# Mutating a minibinder against glucosamine-6-phosphate deaminase

The target is glucosamine-6-phosphate deaminase from Colwellia psychrerythraea: MQVIIFDNAQQVAENAAEWVAELINKKSNPVLGLATGSTPISLYQELVNKYKAGELSFSNTTSFNLDEYLGINEKNQQSYRHFMNENLFNHVDINKLKTFLPTCNQGENPREQGLDYEDKIAQAGGIDLQILGIGANGHIGFNEPTSSLASRTRIKTLTQQTLNDNSRLFAADEFQPTLAMTMGIATILDARYVLLMATGKSKAKAVKEMVTGPLSAVCPASSLQLHENAIVLLDKEAASELEDHEYYVWADKQNVKINQEFGLYHNY

The starting design is a helical minibinder of 84 residues: GLDRMEARMLALEQQMLAIAPTGDVEGLKEVYRQFEALLREVQNEEVPEGDKDFQQRLQRQIRFLQRVARIYIRNAEAAQAANQ

Here is the predicted structure of the unmutated complex.
């Protein structure tokens, strides 16, 4: 696990955008794992800026989102498809037919849909770079505490907090989702690289547990300790409960020196 | 059926996660053996063609959990050696 600490959230987003740009510019058919939520918005804005500046093209990119609500219409403003369109897909040259979310509509079997989503990932050659945020309780995607570390793509019940928050966003007579289809922890760990972004003080405890705590389903993000290519980008607030910041600064500088000296590249 | 085997896998994982922080080496080794036996049951289960992808997924999940169990066993053994 490589931990990199930045002065602020904007620098986290800028560095994450450089990782994505490097992948897209080096690989002929890059495959991205994408996330929704407040954390990746700044990343997507940086990617749109790079595209508009002519530095980046998504024309050969395939993407797979972590999750989607069961049964939601993709044009609903609360769908994750809508979120991705508004924040990224409508603003770049990505082929939307190569952008996937794990859907399960009425009448479809959730196990079969989860297996089918995994097959699509495999047919694309696997995910090269999986973007993640982290919940204050250590969740990744909809894999809340006590989720199986071996879990694959499957349905999950939304938390009561999520149901309460969603009741404010839907009309009283509108379908409100109670379930989501999400990549499992093991599915996330199959990516060649995992890039986790965490910013703000509310993440600090979860970040400490992820980086220094025991490998445990109680903190799903701790599973990244199993991944050889997990990159964790933090602002100072999110890193504030980590001890020995000087070690992480030194380790990052050593990695940069070694990569420059030997011409090492990320092996997507 | 495969659904019962999946439920057993999840129960074994919960057992493993409950005993791992206690440092119980013999308990963790027993969980590993039960994962091994369960993997053989899944491999030998005759399933319809439509369930073969589920059968393969379940095998991958059990093998992953066996790897986690080995990590916990090693850590528990190291902790016992350090305390002796």
């Amino acid at each position: 696990m490589q931990v990199i600490i930045f002065d602020n959230a904007q620098q986290v987003a800028e560095n994450a955008a450089e990782w994505v740009a490097e992948l897209i510019n080096k690989k002929s058919n890059p495959v991205l794992g994408l996330a929704t939520g407040s954390t990746p918005i700044s990343l997507y804005q940086e990617l749109v800026n790079k595209y508009k500046a002519g530095e980046l093209s998504f024309s050969n990119t395939t993407s797979f989102n972590l999750d989607e609500y069961l049964g939601i219409n993709e044009k609903n403003q609360q769908s994750y498809r809508h979120f991705m369109n508004e924040n990224l897909f409508n603003h770049v040259d990505i082929n939307k037919l190569k952008t996937f979310l794990p859907t399960c509509n009425q009448g479809e079997n959730p196990r079969e849909q989860g297996l089918d989503y995994e097959d699509k990932i495999a047919q694309a050659g696997g995910i090269d770079l999986q973007i993640l945020g982290i919940g204050a309780n250590g969740h990744i995607g909809f894999n809340e505490p006590t989720s199986s570390l071996a879990s694959r793509t499957r349905i999950k019940t939304l938390t009561q907090q999520t149901l309460n928050d969603n009741s404010r966003l839907f009309a009283a007579d509108e379908f409100q989702p109670t379930l989501a289809m999400t990549m499992g922890i093991a599915t996330i760990l199959d990516a060649r690289y995992v890039l986790l972004m965490a910013t703000g003080k509310s993440k600090a405890k979860a970040v400490k547990e992820m980086v220094t705590g025991p490998l445990s389903a109680v903190c799903p993000a701790s599973s990244l300790q199993l991944h050889e290519n997990a990159i964790v980008l933090l602002d100072k607030e999110a890193a504030s409960e980590l001890e020995d910041h000087e070690y992480y600064v030194w380790a990052d500088k050593q990695n940069v020196k070694i990569n420059q000296e030997f011409g090492l590249y990320h092996n997507y | 059926g495969l659904d019962r085997m999946e439920a057993r896998m999840l129960a074994l994982e919960q057992q493993m996660l409950a005993i791992a922080p206690t440092g119980d080496v013999e308990g963790l080794k027993e969980v590993y053996r039960q994962f091994e036996a369960l993997l053989r049951e899944v491999q030998n289960e005759e399933v319809p063609e439509g369930d073969k992808d589920f059968q393969q997924r379940l095998q991958r999940q059990i093998r992953f959990l066996q790897r986690v169990a080995r990590i916990y066993i090693r850590n528990a053994e190291a902790a016992q050696a350090a305390n002796q």

The site centres on a target loop carrying Ser148, Leu149, Ala150 and Arg152. Around it lie the target's hydrophobic Leu115, Leu189, Leu215 and Leu226 and its charged Arg111, Asp116, Asp119 and Asp190. The binder meets this surface with its first and third helices.

All structures and binding changes here are computed by a model rather than measured. Each trial mutates the running best, initially the starting design, and is compared with it.

## 1. Phenylalanine 64 to tyrosine

Mutating the binder's phenylalanine 64 to tyrosine is predicted to destabilize the complex greatly, and the running best stands. Phe64, on helix 3, rests against the target's Leu149, Ala150, Leu189 and Leu226. The model cannot place the variant reliably, so its contacts are unknown. Possibly the added hydroxyl finds neither room nor a hydrogen-bond partner in this nonpolar patch.

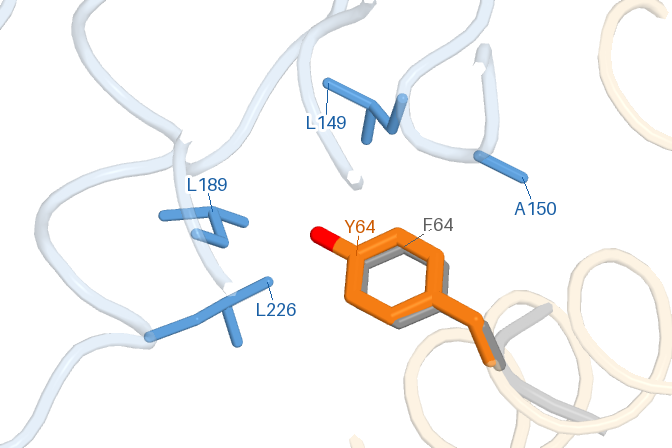
Phenylalanine 64 (gray) to tyrosine (orange), laid onto the earlier pose, with target Leu149, Ala150, Leu189 and Leu226 in blue. The close-ups each come from a single predicted structure, whose polar contacts are dashed; only those that persist from model to model count as bonds in the text.

## 2. Phenylalanine 64 to glutamine

With phenylalanine 64 mutated to glutamine, predicted affinity increases greatly, and this becomes the running best. Gln64 keeps only the contact with target Ala150, but other binder residues engage: Arg60 forms a salt bridge with target Asp190, while Val68 and Ile71 meet target Leu149 and Leu215, respectively. The slimmer, flexible side chain may let helix 3 settle differently, so the benefit could arise away from the mutation itself.

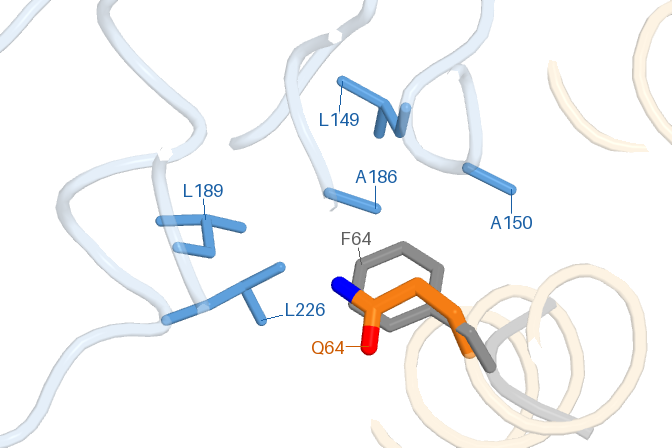
Phenylalanine 64 to glutamine, with target Leu149, Ala150, Leu189 and Leu226.

## 3. Leucine 17 to histidine

Changing leucine 17 to histidine improves predicted binding, and the mutation is carried forward. On helix 1, Leu17 touches target Val218, whereas His17 lies against target Leu149 and Ala217. The flat ring may fit between these two target loops better than a branched side chain does.

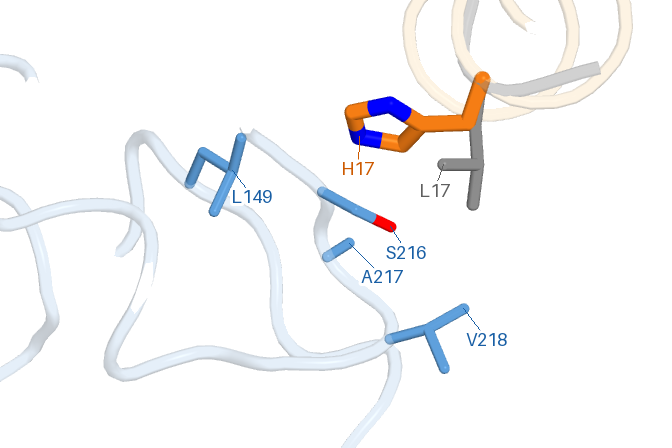
Leucine 17 to histidine, with target Leu149, Ala217 and Val218.

## 4. Glutamate 13 to glutamine

Mutating glutamate 13 to glutamine makes the design far less likely to bind, by the model, so glutamate stays. From helix 1, Glu13 lies against target Ser148 and hydrogen-bonds to it and to the backbone of Leu149. The variant adopts a different pose, with Gln13 bonding to the backbone of target Glu174 and Gln176 and touching Phe175 and Gln176. An amide replaces one accepting oxygen with a donor group and removes the charge, which probably weakens the hold on the original loop.

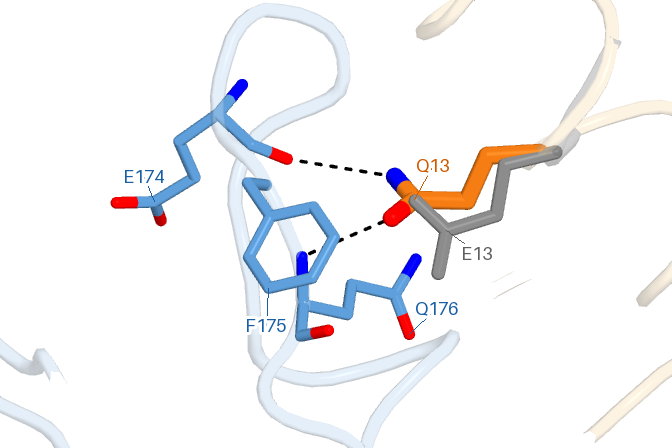
Glutamate 13 to glutamine, the old binder laid onto the new pose, with target Glu174, Phe175 and Gln176.

## 5. Arginine 57 to tyrosine

On changing arginine 57 to tyrosine, predicted affinity decreases sharply, and the mutation is dropped. Arg57, on helix 3, contacts target Leu115 and Arg152 and hydrogen-bonds to the backbone of Thr153, though it sits near the target's similarly positive Arg111. Tyr57 keeps Leu115 and reaches target Glu118 but loses Arg152 and Thr153. A rigid ring may be unable to follow the path of the flexible chain.

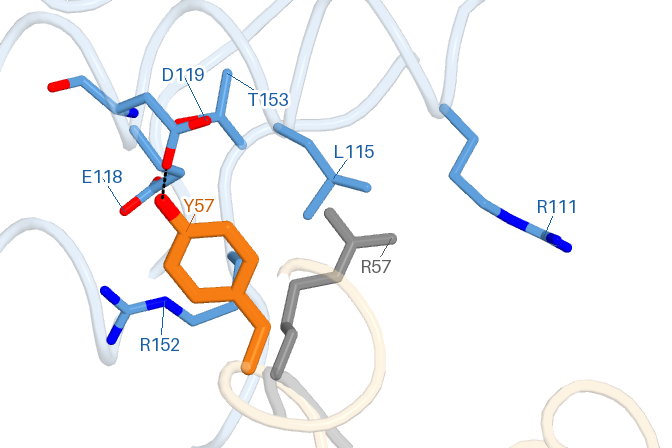
Arginine 57 to tyrosine, with target Arg111, Leu115, Glu118, Arg152 and Thr153.

## 6. Arginine 57 to glutamine

Mutating arginine 57 to glutamine is predicted to stabilize the complex, giving a new running best. Gln57 gives up the bond to target Thr153 but still touches both Leu115 and Arg152, and it puts no positive charge beside Arg111. The likely gain is relief from repulsion while preserving the packing that tyrosine loses.

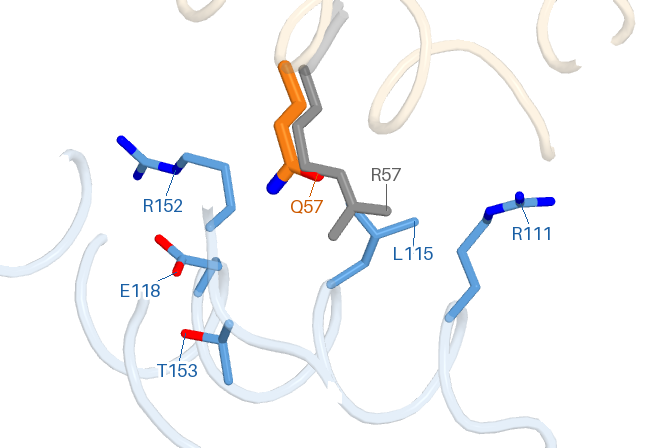
Arginine 57 to glutamine, with target Arg111, Leu115, Arg152 and Thr153.

## 7. Aspartate 3 to leucine and aspartate 53 to leucine

Changing both aspartate 3 and aspartate 53 to leucine leaves predicted binding essentially unchanged, and neither is kept. On helix 1, Asp3 has a salt bridge to target Arg111, which Leu3 only grazes. On helix 3, Asp53 sits near the like charge of target Asp119, and Leu53 replaces that repulsion with packing. Binder Ile71 also gains contact with target Leu226. A loss and a gain may cancel, or both may be small.

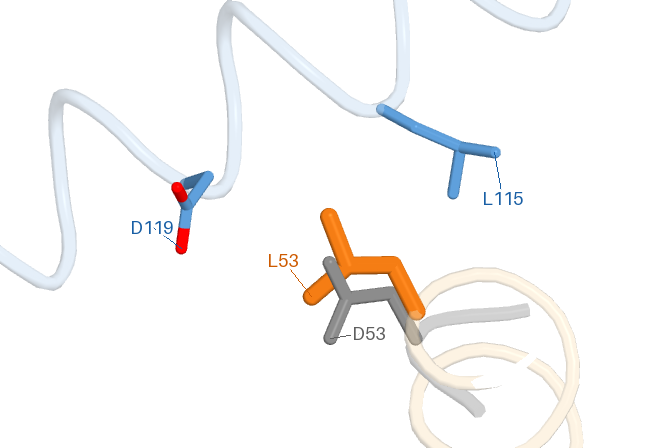
Aspartate 53 to leucine, with target Leu115 and Asp119.

## 8. Glutamate 13 to glutamine, alongside Gln57

Mutating glutamate 13 to glutamine, now in the design carrying Gln57, greatly reduces predicted binding, and Glu13 remains. The glutamate still bonds to target Ser148 and the Leu149 backbone, while the variant has no dependable placement. The same outcome in two backgrounds strengthens the inference that this loop needs the carboxylate, not merely its shape.

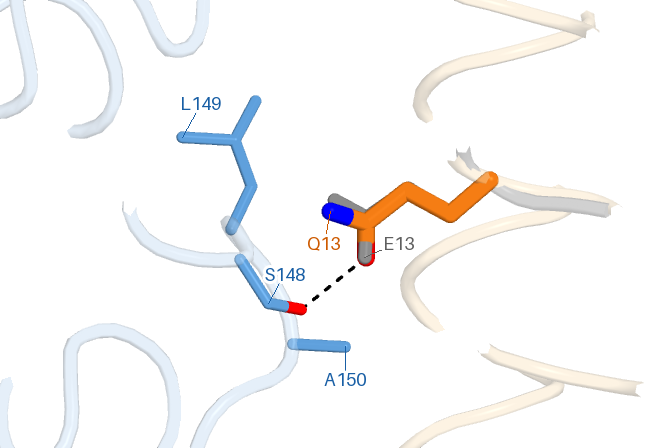
Glutamate 13 to glutamine, with target Ser148, Leu149 and Ala150.

## 9. Glutamine 61 to tryptophan

Changing glutamine 61 to tryptophan is predicted to destabilize the complex severely, so it is set aside. Gln61, on helix 3, hydrogen-bonds to the backbone of target Ala150 and nestles against Ala150 and Arg152. The variant's pose is too uncertain to interpret. The bulky indole plausibly crowds the loop and cannot reproduce the amide's bond.

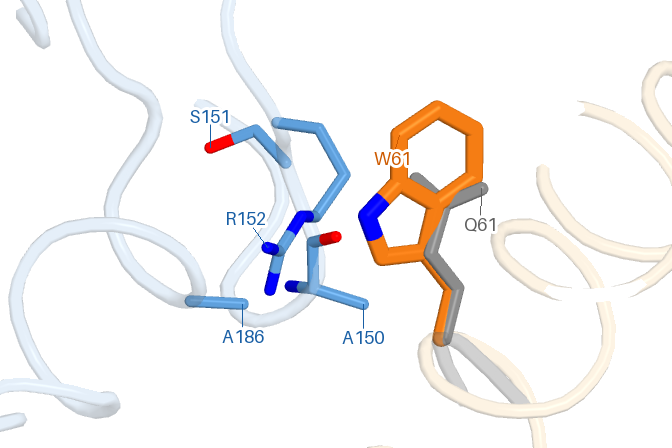
Glutamine 61 to tryptophan, laid onto the earlier pose, with target Ala150, Ser151 and Arg152.

## 10. Glutamine 57 to leucine and tyrosine 72 to valine

With glutamine 57 mutated to leucine and tyrosine 72 to valine, predicted affinity decreases, and both are discarded. Leu57 touches target Leu115 and Arg152, as Gln57 does. Farther along helix 3, Tyr72 leans on target Leu215 and bonds to its backbone, whereas the short Val72 hardly reaches it. A salt bridge between binder Glu6 and target Arg111 also disappears. The contacts point toward position 72, but neither mutation is tested alone.

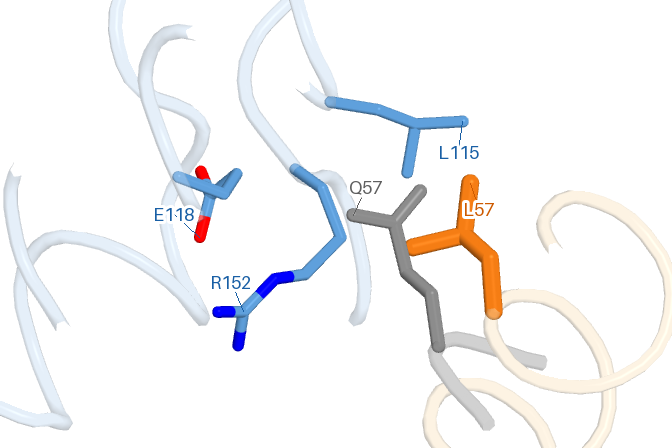
Glutamine 57 to leucine, with target Leu115, Glu118 and Arg152.

## 11. Aspartate 3 to glutamine

Mutating aspartate 3 to glutamine leaves the design about as likely to bind, by the model, and Asp3 stays. Its salt bridge with target Arg111 dwindles to a glancing contact. That bridge seems to contribute little, perhaps because binder Glu6 can pair with the same arginine.

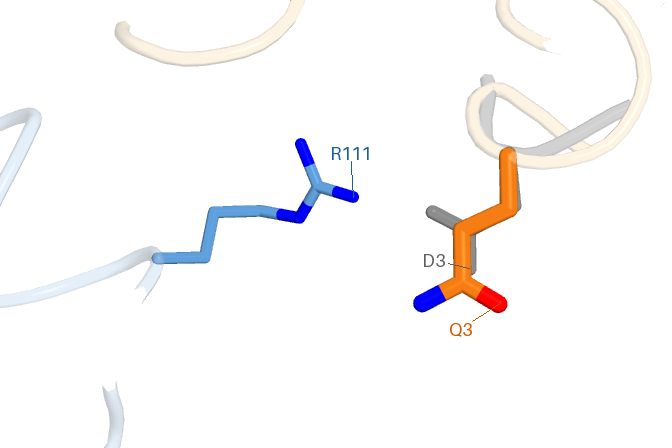
Aspartate 3 to glutamine, with target Arg111.

## 12. Phenylalanine 54 to tyrosine

On changing phenylalanine 54 to tyrosine, predicted affinity holds about steady, and the running best is retained. Either ring, projecting from helix 3, lies against target Arg111. Binder Asp53 is no longer close to target Asp119, without evident benefit. The hydroxyl appears tolerated here, unlike at position 64, which illustrates how much a substitution depends on its surroundings.

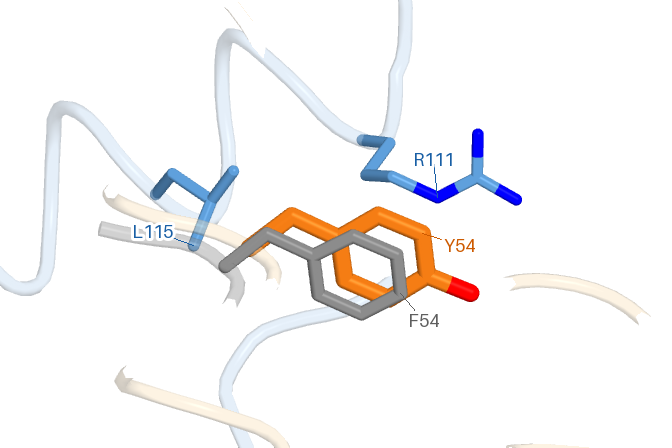
Phenylalanine 54 to tyrosine, with target Arg111 and Leu115.

## 13. Aspartate 53 to arginine and glutamine 64 to phenylalanine

Mutating aspartate 53 to arginine and glutamine 64 to phenylalanine improves predicted binding, and both are carried forward. Where Asp53 faces a like charge, Arg53 forms salt bridges with target Asp116 and Asp119 and rests on Leu115. Phe64 keeps target Ala150 and regains Leu149, Leu189 and Leu226. Meanwhile, binder Arg67, Val68 and Ile71 lose their packing against target Leu226, Leu149 and Leu215, respectively.

The charge reversal is an appealing explanation, since glutamine far outperforms phenylalanine in trial 2. The background has since changed, however, so the credit belongs to the pair.

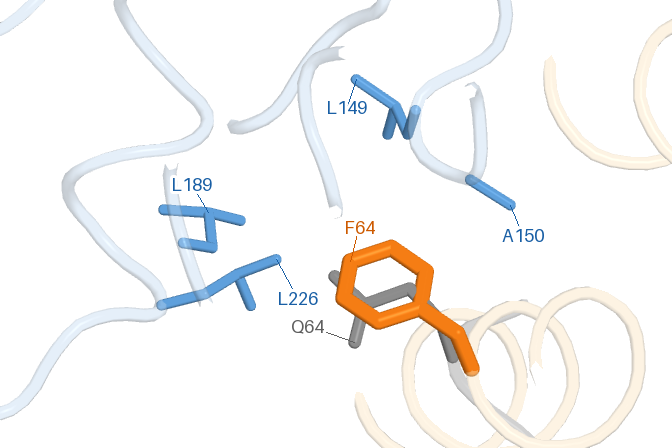
Glutamine 64 to phenylalanine, with target Leu149, Ala150, Leu189 and Leu226.

## 14. Arginine 60 to tryptophan

With arginine 60 mutated to tryptophan, predicted binding is about unchanged, and arginine stays. Arg60, on helix 3, pairs with target Asp190 but also lies near the positive Arg152. Trp60 makes no lasting contact with the target. Removing an attraction and a repulsion together may leave little net effect.

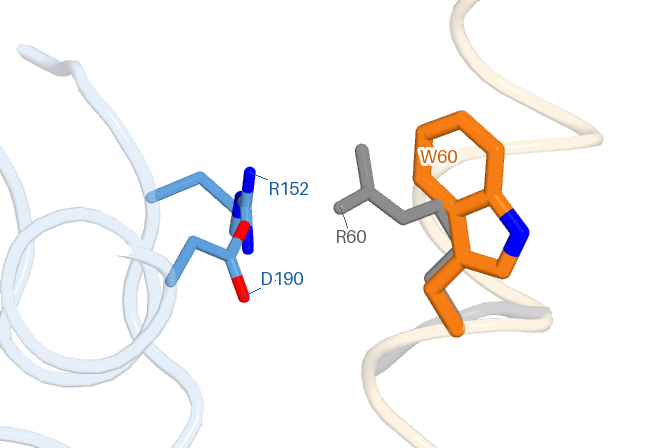
Arginine 60 to tryptophan, with target Arg152 and Asp190.

## What the target wants from a binder

The overall best design comes from trial 13: GLDRMEARMLALEQQMHAIAPTGDVEGLKEVYRQFEALLREVQNEEVPEGDKRFQQQLQRQIRFLQRVARIYIRNAEAAQAANQ

It carries leucine 17 to histidine, aspartate 53 to arginine and arginine 57 to glutamine, with position 64 back at phenylalanine. Its interface is modelled with confidence, and its predicted binding is greatly improved over the start.

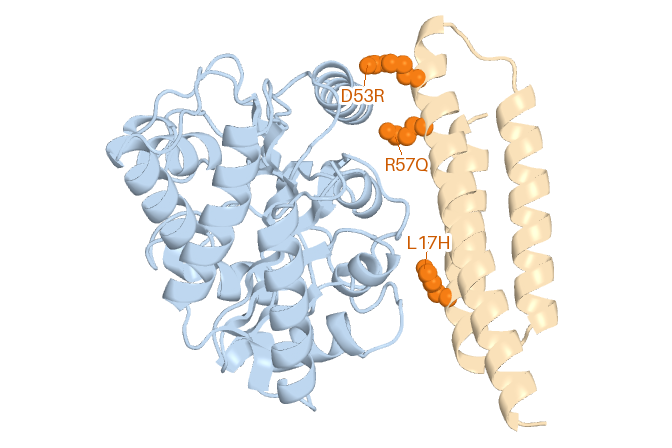
The final complex, with the target pale blue, the binder pale orange and the side chains that differ from the start as orange spheres.

The predictions favor a binder that holds the target's Ser148 to Ala150 stretch through hydrogen bonds from a carboxylate at position 13 and an amide at 61, with histidine at 17 packed alongside. At 57 they favor neutral, flexible glutamine near the target's arginines. At 64, either glutamine or phenylalanine can serve, the latter favored together with arginine at 53 facing target Asp116 and Asp119. Tyrosine at 72 seems worth keeping for its reach to target Leu215, though the evidence comes from a double mutation.

Binder positions 3, 54 and 60 tolerate the substitutions tried. The predictions most strongly disfavor glutamine at 13, tryptophan at 61, and tyrosine at either 57 or 64.